Student: The target is an HPr family phosphocarrier protein from Coriobacteriales.

Target sequence: MVTVHVSCGIPAGLHARPAAEFTALAQQFQSDIYLRNVSASGEFYNAKRPTQLLAADVWQNQLVELEIDGPDEEECARVLKQYLIGR

Starting minibinder: SPPGETEAERRRRRAAFLGRLLKQAGDYIAENPDAPESVIFEFFEFLEGIKRGLRAYGDAQSEARIRHADRLIETLERNLVAWRRRMRAANQ

The predicted pose of the binder on its target:
């Protein structure tokens, strides 16, 4: 299992098109991927489900924690972290 | 829940959260009209959950939000028809 902490750099946050892109990207990996908004409720959501991603309510500059567990966890962590950074 | 939060404050915070989720669902649906059937059904369930939460409040704002959720459900129904039409065409 890999744990990632990253501040969301996406101007619109994880909403609308960024949310759809993030879930599509997460779905390319075999690993289980859970996300929480550390700056909010801190409840873990399945990052491969778009309604759960929206429920995390992630805005720009909020701290996100990813917990990734699976055969491709290291590459998944790099890709999703880079997406959340937004640069 | 924040420490020291009153029951009235918690009710307001929850109502505001449901309103934000409704707005974000609407924006997602508008930006992703080509979403596959599995995502459309996920949003049906999500919107019904939001409506159930809003029914606890009984005020005009919550009722307006329930009507908004129903309009989004109608949009999803049209998107589902469109998705199924596309899948039939793709399988020719």
């Amino acid at each position: 299992m890999v744990t990632v902490h990253v501040s969301c750099g996406i101007p619109a946050g994880l909403h609308a098109r960024p949310a759809a892109e993030f879930t599509a990207l997460a779905q390319q990996f075999q690993s289980d991927i859970y996300l929480r908004n550390v700056s909010a409720s801190g409840e873990f959501y399945n990052a491969k489900r778009p309604t759960q991603l929206l429920a995390a309510d992630v805005w720009q500059n909020q701290l996100v924690e990813l917990e990734i567990d699976g055969p491709d966890e290291e590459e998944c962590a790099r890709v999703l972290k880079q997406y959340l950074i937004g640069r | 829940s924040p420490p020291g939060e009153t029951e009235a404050e918690r009710r307001r915070r929850r109502a505001a959260f449901l309103g934000r989720l409704l707005k974000q669902a609407g924006d997602y649906i508008a930006e992703n009209p080509d979403a596959p059937e599995s995502v459309i059904f996920e949003f049906f369930e999500f919107l019904e959950g939001i409506k159930r939460g809003l029914r606890a409040y009984g005020d005009a704002q919550s009722e307006a939000r329930i009507r908004h959720a129903d309009r989004l459900i109608e949009t999803l129904e049209r998107n589902l028809v469109a998705w199924r039409r596309r899948m039939r065409a793709a399988n020719q």

All structures and binding outcomes here are predictions, untested by experiment.

How does the binder replacement E42V fare?

Tutor: Computed binding goes down sharply. Glu42, on binder helix 2, forms a salt bridge with target Arg49, touches Pro50 and hydrogen-bonds to Thr51, including its backbone. Valine's side chain can make none of those polar bonds, which may be why the mutant cannot be placed reliably.

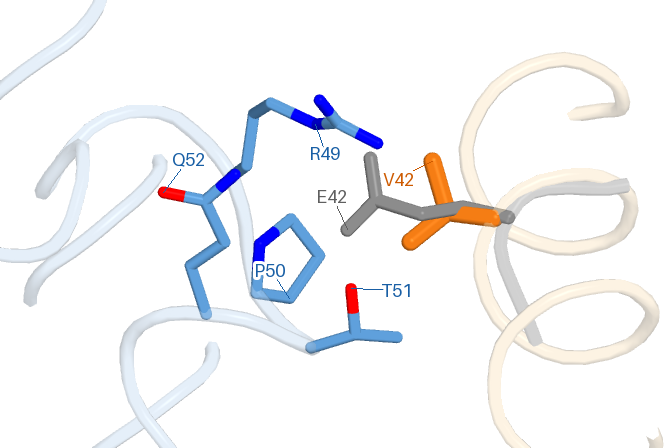
E42V overlaid on the earlier pose, with the old side chain gray, the new one orange, and target Arg49, Pro50 and Thr51 blue. Throughout, dashed lines are the polar contacts of just the one model drawn; the description keeps to bonds found in a majority of the models.

Student: What about Q24F/F46S?

Tutor: It ranks far lower than the start, with no dependable docked position. Gln24 on helix 1 lies against target His15 and Leu54, and Phe46 on helix 2 against target Thr51. Phenylalanine may crowd the first site, or serine leave a gap at the second.

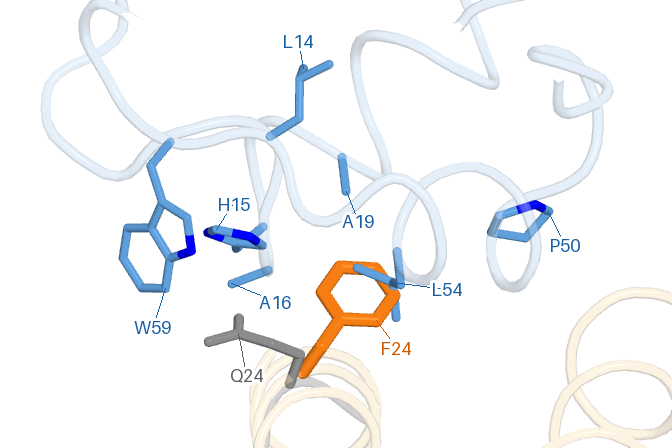
Q24F overlaid on the earlier pose, near target His15, Leu54 and Trp59.

Student: And E42S?

Tutor: Predicted affinity is far lower, and the placement is uncertain. Serine can hydrogen-bond, but it is short and uncharged, so polarity alone seems insufficient beside target Arg49 and Thr51.

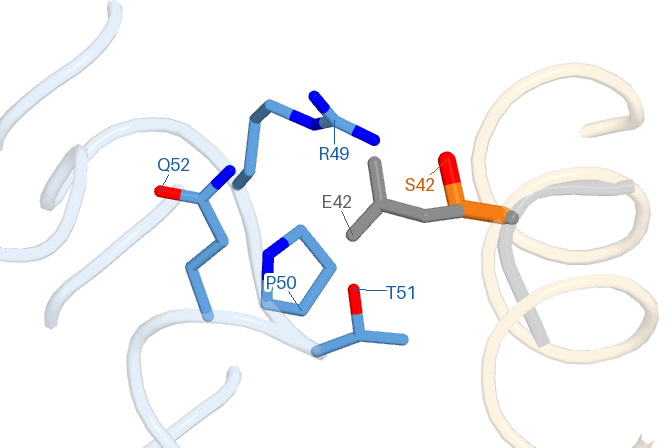
E42S overlaid on the earlier pose, near target Arg49 and Thr51.

Student: What does E31K do?

Tutor: It comes out behind in the prediction, so the start remains the incumbent. Glu31 on helix 1 only grazes target Ala16 and Arg17. Lysine might repel that arginine, though the mutant has no trustworthy pose to show it.

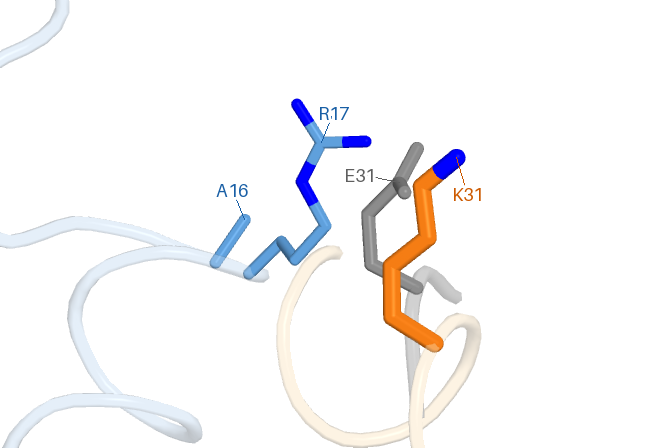
E31K beside target Ala16 and Arg17.

Student: How about Q24T?

Tutor: This mutant is predicted to bind much more tightly and becomes the incumbent. Thr24 keeps glutamine's contacts with target His15 and Leu54 and adds a hydrogen bond to His15, although binder Glu42 slips off target Pro50. A compact side chain with a hydroxyl appears to suit this spot.

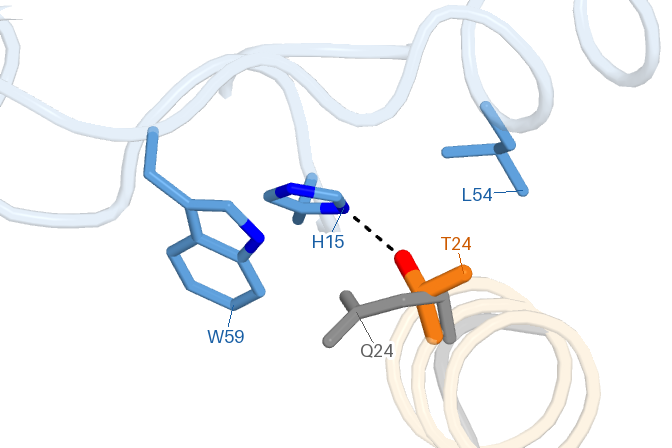
Q24T beside target His15, Leu54 and Trp59.

Student: What happens with E42F/F46Y?

Tutor: Computed binding drops steeply, leaving no convincing pose. Phenylalanine cannot reproduce Glu42's bonds to target Arg49 and Thr51. That probably suffices to explain the drop, but the hydroxyl added at binder position 46, next to target Thr51, cannot be judged separately.

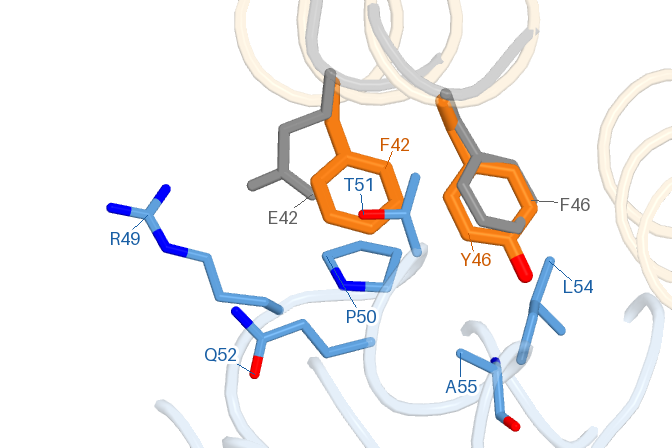
E42F/F46Y overlaid on the earlier pose, near target Arg49, Thr51 and Leu54.

Student: And F17Y?

Tutor: It ranks higher and is carried forward with Thr24. On helix 1, Tyr17 rests against target Asp57 as phenylalanine does, and adds a hydrogen bond to the backbone of target Ala55. The hydroxyl likely supplies an extra anchor while the ring keeps its role.

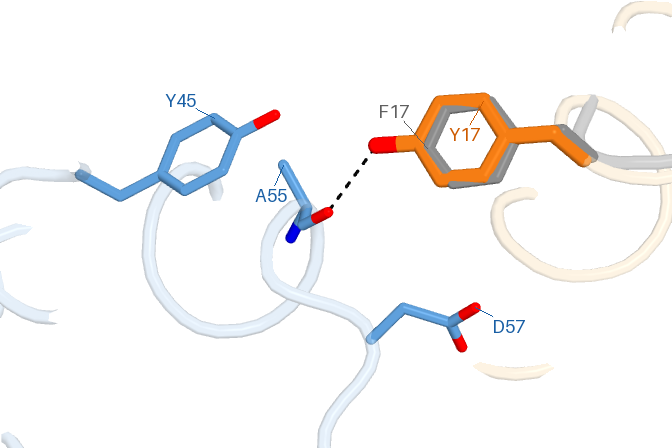
F17Y beside target Tyr45, Ala55 and Asp57.

Student: What comes of L21Q?

Tutor: Predicted affinity is lower. Leu21 on helix 1 just brushes target Leu54 and Ala55, whereas glutamine hydrogen-bonds to both backbones. However, binder Thr24 loses its bond to target His15 and its contact with Leu54. The new bonds may cost more nearby than they return.

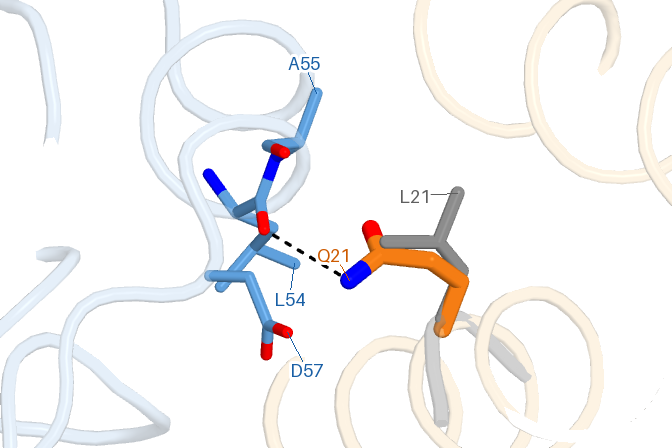
L21Q beside target Leu54, Ala55 and Asp57.

Student: And R65N?

Tutor: Computed binding is essentially unchanged, so the incumbent stays. Neither arginine nor asparagine at this helix 3 position keeps a lasting contact with the target.

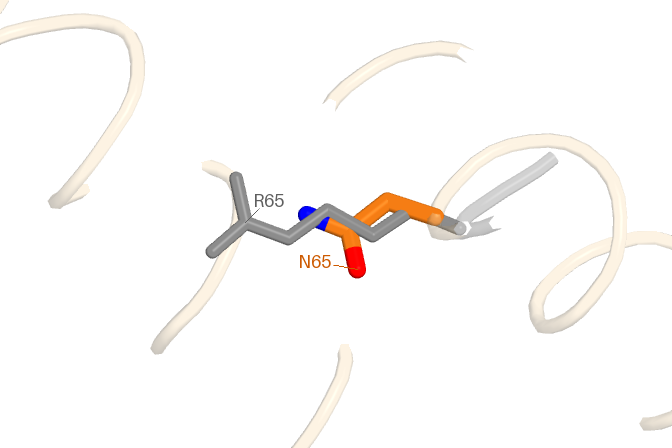
R65N, with no target residue near enough to draw.

Student: How does E42W do?

Tutor: It falls far behind in the prediction and finds no reliable placement. Tryptophan is bulky and cannot form the salt bridge to target Arg49. Small, polar and aromatic replacements for Glu42 all fare badly, which points to the lost carboxylate as the common cause.

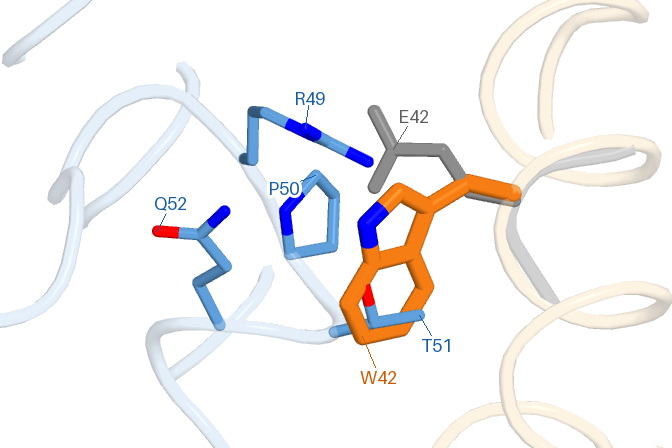
E42W overlaid on the earlier pose, near target Arg49, Pro50 and Thr51.

Student: What about T24G?

Tutor: The mutant is predicted to bind more weakly. Glycine gives up threonine's hydrogen bond and contact with target His15, and only skims Leu54. Binder Tyr28 also loses target Ala16 and Leu54, and binder Glu31 loses Ala16, suggesting that a side chain here helps seat helix 1.

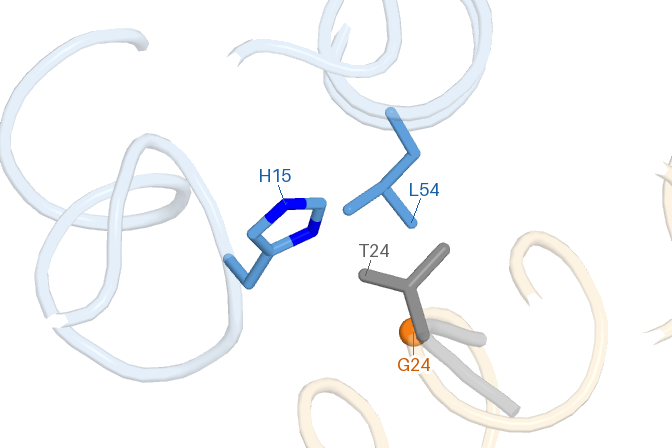
T24G beside target His15 and Leu54.

Student: And K23H/R65N?

Tutor: It ranks lower. Neither position steadily touches the target before or after, and binder Leu21 even gains contact with target Ala55, so the contacts offer no explanation. Since R65N alone is neutral, suspicion falls on K23H in helix 1, or on the combination.

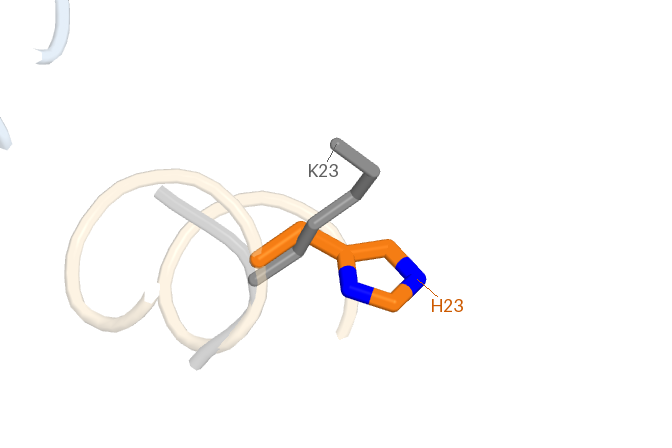
K23H, with no target residue close enough to show.

Student: What does N32T/F41N give?

Tutor: Computed binding goes up, and both replacements join the incumbent. In a binder loop, Asn32 hydrogen-bonds to the backbone of target Ala16, whereas Thr32 merely grazes target Ala20. Position 41 on helix 2 has no stable target contact either way. Binder Glu42 regains target Pro50, but binder Thr24 loses its His15 bond and Leu54 contact, and binder Glu31 leaves Ala16. These shifts do not clearly explain the gain, and neither replacement can take sole credit.

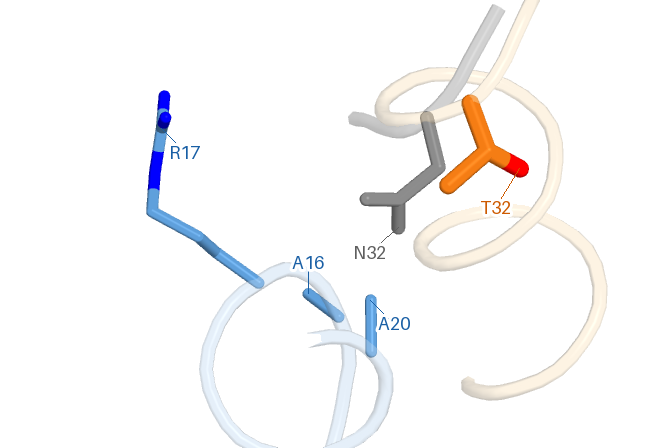
N32T beside target Ala16, Arg17 and Ala20.

Student: How about F43L?

Tutor: Predicted affinity is lower. Phe43 on helix 2 spans target Pro50, Thr51 and Leu54, while leucine reaches only Thr51. Binder Thr24 recovers its bond to target His15, but binder Glu42 loses Pro50. The broad ring seems to cover this largely nonpolar patch better.

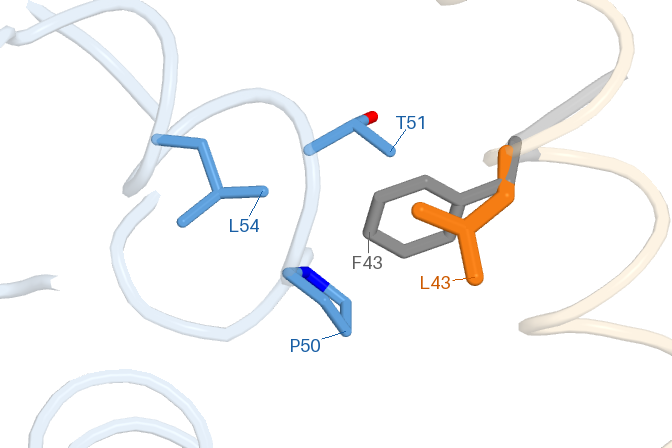
F43L beside target Pro50, Thr51 and Leu54.

Student: And F46V?

Tutor: It comes out behind in the prediction. The incumbent's Phe46 meets target Thr51 and Leu54, and valine keeps only Thr51. Binder Leu21 picks up Leu54 and binder Glu42 trades contact with target Pro50 for Thr51, apparently without making up for the ring's reach.

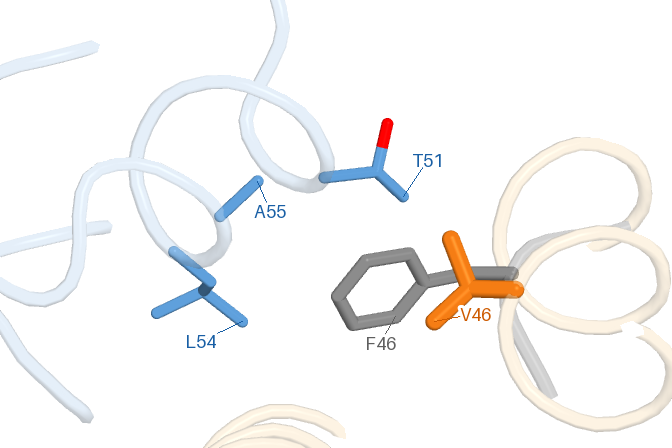
F46V beside target Thr51, Leu54 and Ala55.

Student: What happens with Y17H?

Tutor: It is predicted to bind much more weakly. Tyrosine's bond to the target Ala55 backbone and its contact with Asp57 both vanish, and histidine finds no steady partner, perhaps because it is shorter. Binder Phe46 also loses target Leu54, although binder Thr24 and Glu31 regain target Leu54 and Ala16, respectively.

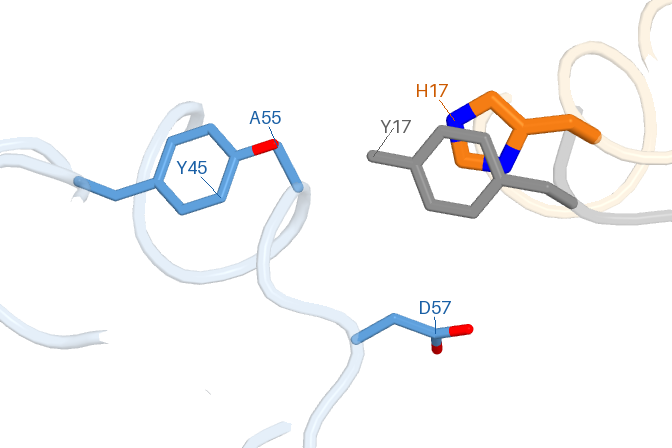
Y17H beside target Tyr45, Ala55 and Asp57.

Student: Which design is best overall?

Tutor: The one carrying F17Y/Q24T/N32T/F41N, which ranks far higher than the start and has a confidently predicted interface.

Its sequence: SPPGETEAERRRRRAAYLGRLLKTAGDYIAETPDAPESVINEFFEFLEGIKRGLRAYGDAQSEARIRHADRLIETLERNLVAWRRRMRAANQ

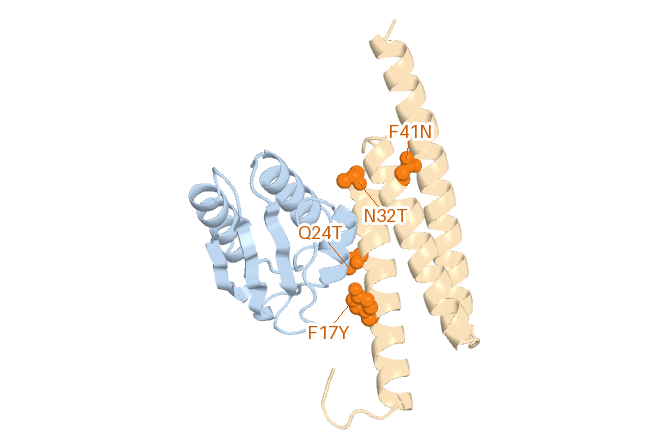
The final complex, with the target pale blue, the binder pale orange and side chains that differ from the start as orange spheres.

Student: So what does this target want from a binder?

Tutor: On binder helix 2, the predictions favor glutamate at 42 to pair with target Arg49 and Thr51, and phenylalanines at 43 and 46 to cover the target patch formed by Pro50, Thr51 and Leu54.

On helix 1, they favor tyrosine at 17, reaching the target Ala55 backbone, and a compact threonine at 24 against target His15 and Trp59. The threonine's hydrogen bond is absent from the final design, so its shape may matter more.

Binder Tyr28 and Val39 add contact around target Pro50, and binder Arg20 forms a salt bridge with target Asp57, though no mutant tests these positions. Binder Glu31 ends up paired with target Arg17.

The predictions argue against removing the carboxylate at 42, reversing the charge at 31, shrinking the rings at 17, 43 or 46, and placing glycine at 24. They also disfavor glutamine at 21, where new hydrogen bonds come with losses nearby.